# Side-chain choices in a minibinder for a halobacterial output domain

The target is a halobacterial output domain-containing protein from Haloarculaceae, possibly a single domain of it: MGETSGGLSEQIVYRVATATNSDVTELPPLHDSIDPNALETTVEGMSGGAISFRYAGHEVTVAQDGTISLEEQPTSSFTAELAP

The starting design is an 84-residue minibinder: SPPLRVVMDEDGVVTAYDADGNEVDVDLNSKHVQTLLSNAIAEVENTPMKVTFDDPATGKRFTFLLMRVDGEVVIYLLRTEPSN

The two are predicted to dock like this:
Amino acid sequence: MGETSGGLSEQIVYRVATATNSDVTELPPLHDSIDPNALETTVEGMSGGAISFRYAGHEVTVAQDGTISLEEQPTSSFTAELAP
Amino acid sequence: SPPLRVVMDEDGVVTAYDADGNEVDVDLNSKHVQTLLSNAIAEVENTPMKVTFDDPATGKRFTFLLMRVDGEVVIYLLRTEPSN
């Protein structure tokens, strides 16, 4: 049950829309990037952690405490960590 | 340190390998790690996902990178840190 006006997925979309100066209707569906229900369940079950994924040109990080962070234009950052 | 390739078998047993294919002794088989990796494997879609969490059983913080390649989930352990 969300205690805010929107759930986690709505918060993510809103944050990205704001960061990109976009209407939420201009953004791709979040579930093209990550299953929003599974994301919420996983975050709630974590111990001191976070999940990061790419959505709409940003690296979105959702911390266990519910904090949402954005880092713009990291399109290659995930796979760059595989290099020595 | 370089990333380790991680494999979870059908029984949930987690094994890590270095770039040369040698098994590396990393304590990844706590129930918490098995549960969170299992969830992340089910959650990852068409974009890479990075998961960081503390493991209370070992006192370590792990960072995993998951991605789906040709329908299969590929997992890397990017970092192991003290959780403190």

The site has three parts. The target's strand A50 to R54 pairs with the binder's third strand. Beside it, target residues H31 to M46 offer nonpolar side chains, including I34, A38 and L39, near the acidic D32 and D35. A helix near the target's C-terminus adds F78, E81 and L82.

All structures and effects on binding described here are computed, not measured. Each step makes one replacement in the best design so far.

## Facing the target's C-terminal helix

Problem: Binder Y76, on the fifth strand, rests against the target's L82. What does Y76W do?

Solution: It is expected to hurt, and Y76 stays. The variant cannot be placed reliably on the target, so its contacts are unknown. The larger ring may not fit beside L82.

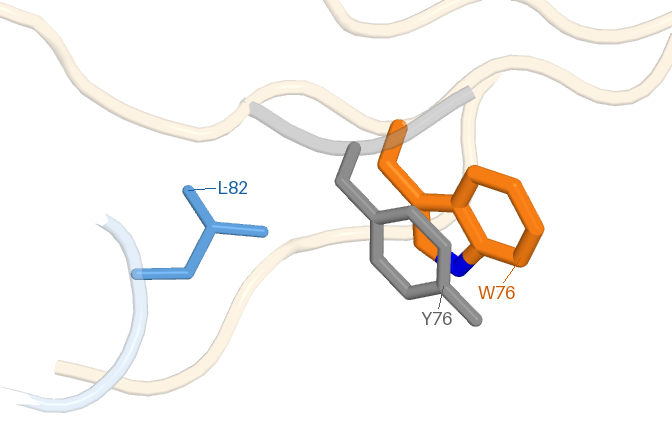
Y76W beside target L82, with the old side chain gray, the new one orange and the target's residues blue. Only one of the repeated predictions is pictured each time, with dashes for its possible hydrogen bonds; the text goes by what most predictions agree on, which may be fewer bonds.

Problem: On the same strand, binder R79 forms a salt bridge with the target's E81. How does R79Q fare?

Solution: Predicted affinity is about the same, so R79 remains. Glutamine makes no lasting contact with the target. Binder T47 and M67 gain packing against target S33 and L82 respectively, while binder L78 loses touch with E81. The salt bridge appears dispensable.

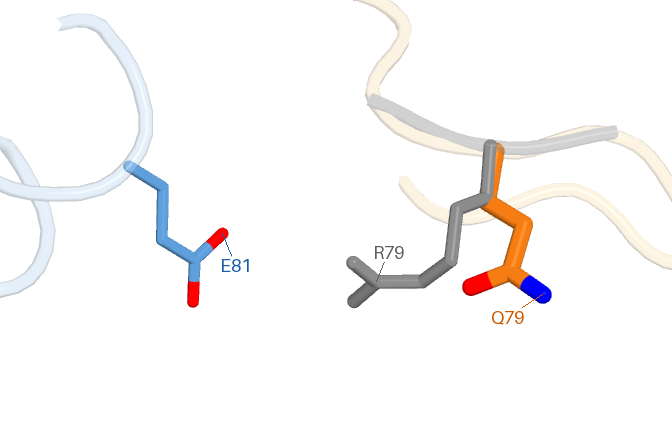
R79Q with target E81.

## The binder's helix and the paired strands

Problem: E43, in the binder's first helix, lies against target I34, A38 and L39 and hydrogen bonds to T42 and the L39 backbone. What follows from E43D?

Solution: The modelled interaction gets weaker, and the replacement is dropped. No dependable complex emerges. Aspartate keeps the charge but is a carbon shorter, so it probably covers less of this nonpolar patch.

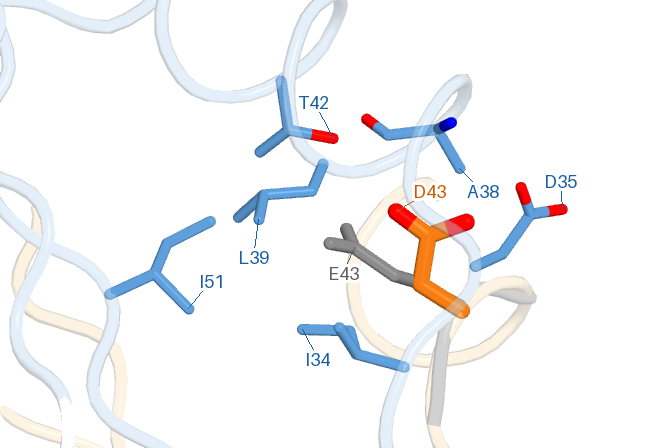
E43D laid onto the earlier design's pose, near target I34, A38, L39 and T42.

Problem: What if E43K reverses the charge at the same spot, against target I34, A38, L39 and T42?

Solution: This is a predicted loss, so lysine is not adopted. The binder's placement becomes uncertain. Lysine has length, but its charged tip may be costly to bury among nonpolar groups.

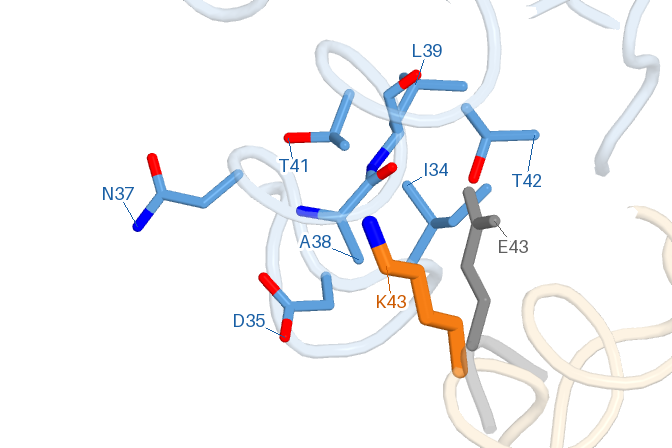
E43K laid onto the earlier design's pose, near target I34, D35, A38, L39 and T42.

Problem: Binder K50, on the third strand, pairs its backbone with target S52, leans on F78 and forms salt bridges with E59 and E81. What does K50H bring?

Solution: It is expected to reduce affinity, and K50 stays. No clear binding arrangement is found. Histidine is shorter and mostly uncharged, which would make it a poorer partner for the glutamates.

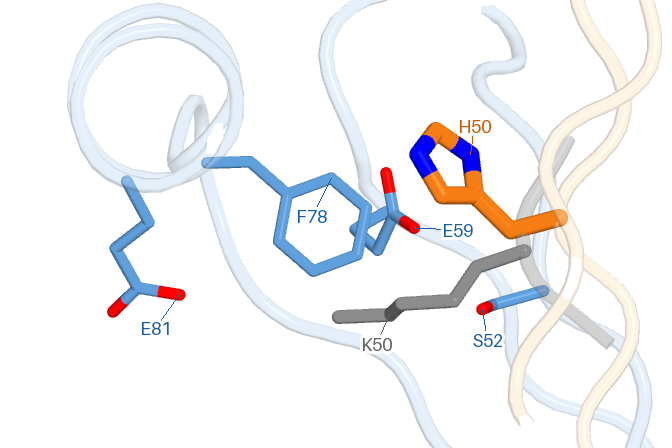
K50H with target S52, E59, F78 and E81.

Problem: K50L puts a nonpolar side chain where lysine meets target F78, E59 and E81. What is the result?

Solution: The result is a predicted loss, and leucine is set aside. The bound geometry is unresolved. Leucine could in principle touch F78, but it cannot form salt bridges.

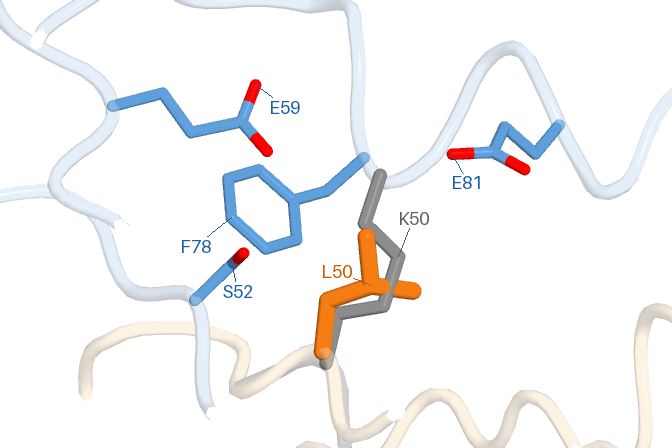
K50L overlaid on the earlier design's pose, with target S52, E59, F78 and E81.

Problem: L36, in the binder's first helix, touches the target's M46. How does L36R affect the design?

Solution: Arginine is expected to hurt, so L36 is retained. There is no trustworthy complex to inspect, but a charged group probably suits the nonpolar methionine less well than leucine does.

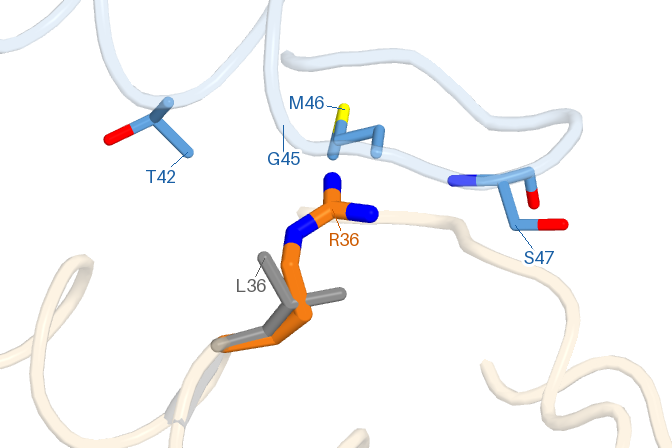
L36R overlaid on the earlier design's pose, with target T42, G45, M46 and S47.

Problem: Binder T52, on the third strand, shares a backbone hydrogen bond with the target's A50. What happens with T52E?

Solution: The modelled interaction weakens, and T52 stays. The variant has no well-defined position on the target. A backbone contact does not explain this, although losing threonine's preference for strands might matter in this version of the binder.

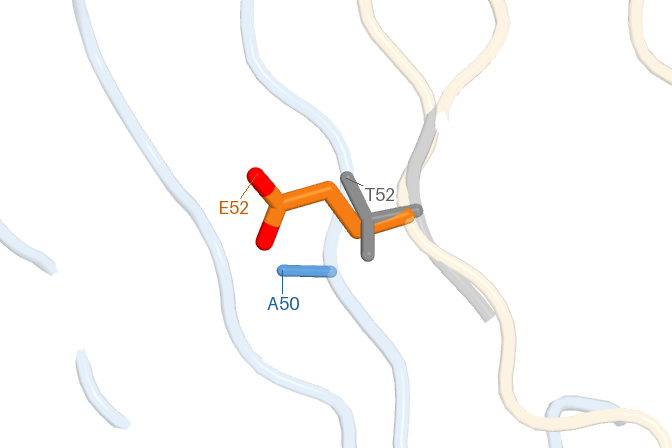
T52E laid onto the earlier design's pose, beside target A50.

Problem: K50V places a strand-favoring residue where lysine pairs with target S52 and reaches E59, F78 and E81. How does it compare?

Solution: Valine is expected to reduce affinity, so K50 again remains. How this variant would sit is unclear. Together with histidine and leucine, it suggests that the position needs lysine's reach, its charge or both.

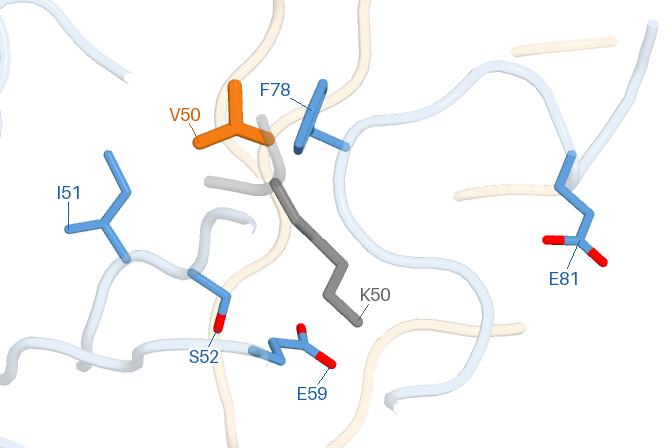
K50V with target I51, S52, E59, F78 and E81.

## The binder's loops and the patch around target I34

Problem: P3, in the binder's N-terminal loop, touches the target's L82. What does P3K change?

Solution: Predicted binding hardly moves, and P3 is kept. Lysine lies against target E81 and L82 and hydrogen bonds to the E81 backbone. Binder E43, E45 and M67 gain contacts with target D35, S33 and L82 respectively, while binder L36 loses M46. Added contacts need not mean a better design.

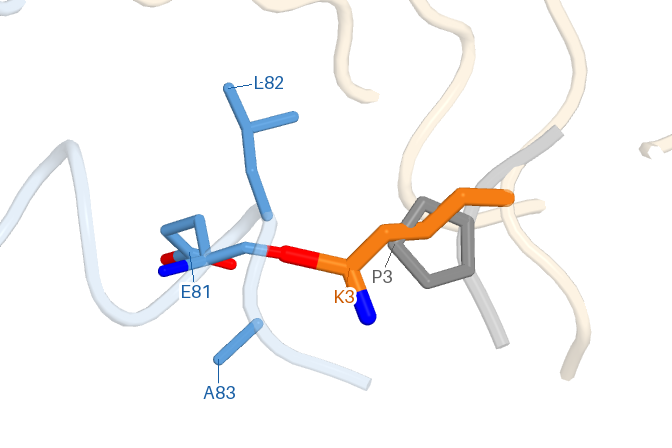
P3K with target E81, L82 and A83.

Problem: Binder E45, in the loop after the first helix, rests on the target's I34. What comes of E45R?

Solution: The modelled interaction gets stronger, and this variant becomes the best design so far. Arginine lies along target D32, S33, I34 and D35 and forms a salt bridge with D35. A positive side chain probably suits this acidic stretch better than a negative one.

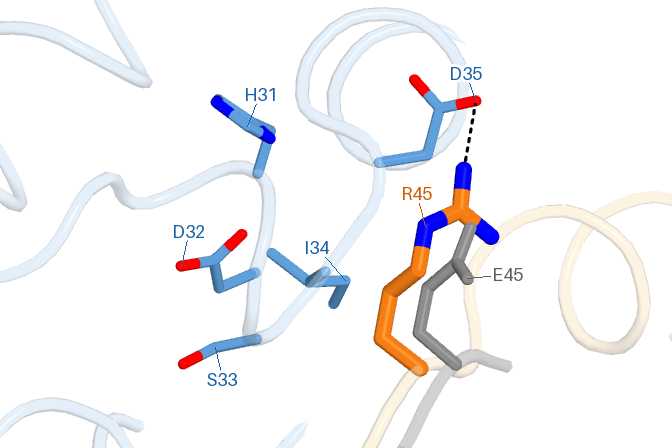
E45R with target H31, D32, S33, I34 and D35.

Problem: With R45 in place, binder E43 touches target A38, L39 and T42, hydrogen bonds to T42 and the L39 backbone, and pairs its backbone with D35. What does E43M do?

Solution: It brings a large predicted gain and is carried forward. Methionine keeps the backbone bond to D35 and nestles among target I34, A38, L39, T42 and I51, giving up glutamate's other hydrogen bonds. Given the aspartate and lysine results, this pocket seems to prefer a long, uncharged side chain.

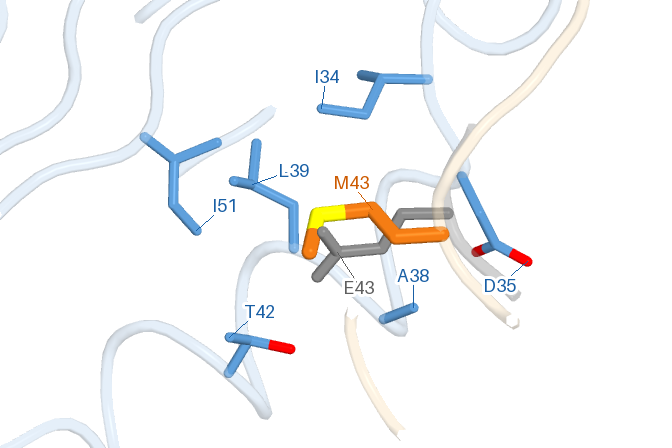
E43M with target I34, D35, A38, L39, T42 and I51.

## The binder's sheet and N-terminus

Problem: Binder T52 still bonds through its backbone to target A50. How does T52E fare in the design carrying M43 and R45?

Solution: This time predicted affinity is essentially unchanged, and T52 stays. Glutamate keeps the backbone bond, while binder M49 loses contact with target F53. The improved interface nearby may absorb a replacement that the starting design cannot.

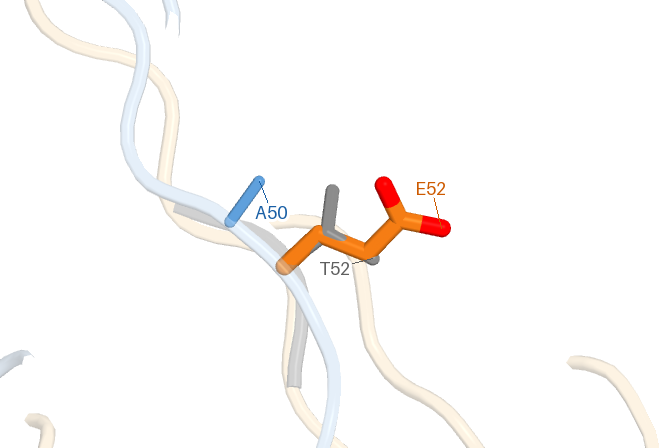
T52E beside target A50.

Problem: Binder R79 still forms its salt bridge with target E81. What is the effect of R79I?

Solution: The modelled interaction holds about level, so isoleucine is not taken up. It has no persistent target contact, though binder P48 now touches target T79. As with glutamine, the salt bridge seems to contribute little.

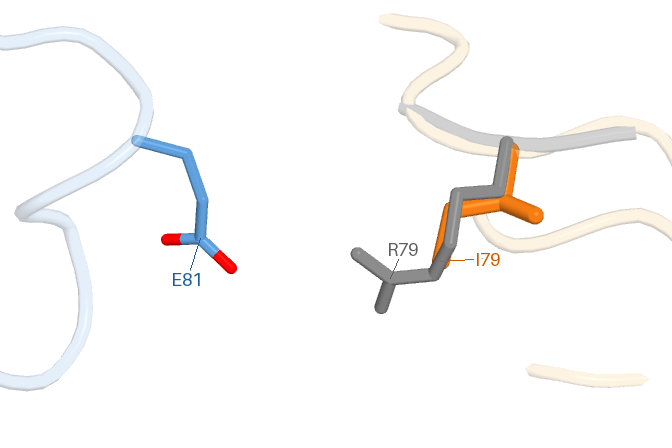
R79I with target E81.

Problem: M49, on the binder's third strand, contacts target I34, I51 and F53. What happens with the smaller side chain of M49V?

Solution: Valine is expected to enhance affinity and joins the best design so far. It touches only target I34, while binder L36 gains contact with target G45. The contacts do not readily explain the result. Valine may steady the strand or leave more room for binder M43.

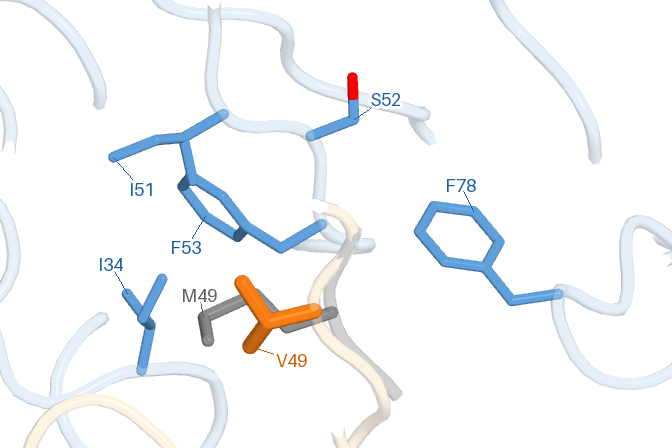
M49V with target I34, I51, S52, F53 and F78.

Problem: Binder P3 still sits against target L82. What does P3I do there?

Solution: No real change in affinity is predicted, and P3 remains. Isoleucine touches L82 just as proline does. Since lysine is also neutral in effect, this loop position appears tolerant.

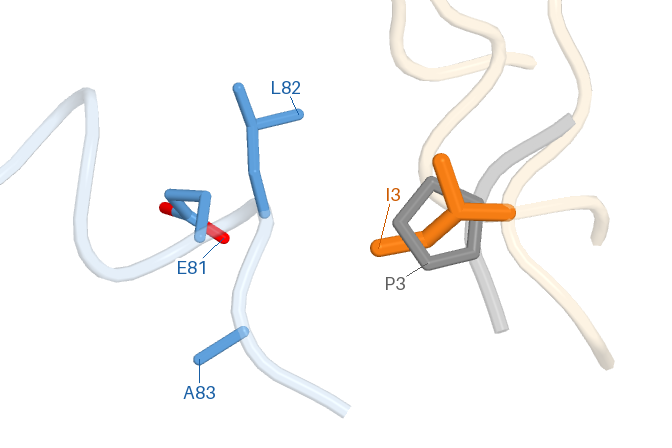
P3I with target E81, L82 and A83.

## The whole interface

The best design overall carries E43M, E45R and M49V, a large predicted gain over the start: SPPLRVVMDEDGVVTAYDADGNEVDVDLNSKHVQTLLSNAIAMVRNTPVKVTFDDPATGKRFTFLLMRVDGEVVIYLLRTEPSN

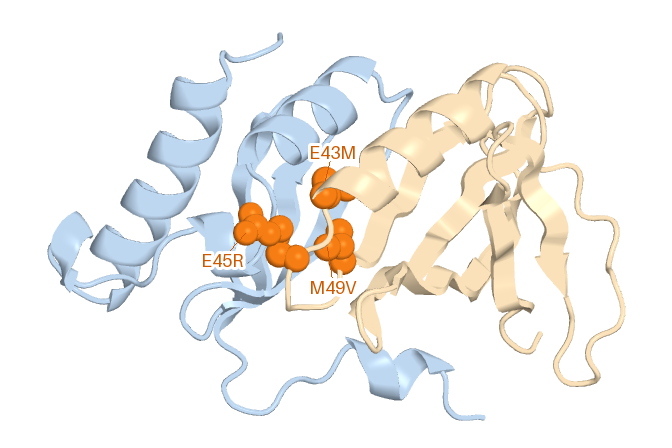
The final complex, with the target pale blue, the binder pale orange and the side chains that differ from the start as orange spheres.

The predictions favor a binder that pairs its third strand with the target's backbone at S47, A50 and S52 and complements the patch around target I34. That means a long nonpolar side chain such as methionine at binder position 43, arginine at 45 beside the target's aspartates, and compact valine at 49.

They also favor keeping binder K50 by target F78 and E81, L36 against M46, and Y76 against L82. Judging from the starting design, the choices to avoid are aspartate or lysine at 43, shorter uncharged residues at 50, arginine at 36 and tryptophan at 76. Threonine is the safer residue at 52, where glutamate's effect depends on the rest of the design. Binder positions 3 and 79 accept the replacements tried with no clear predicted gain or loss.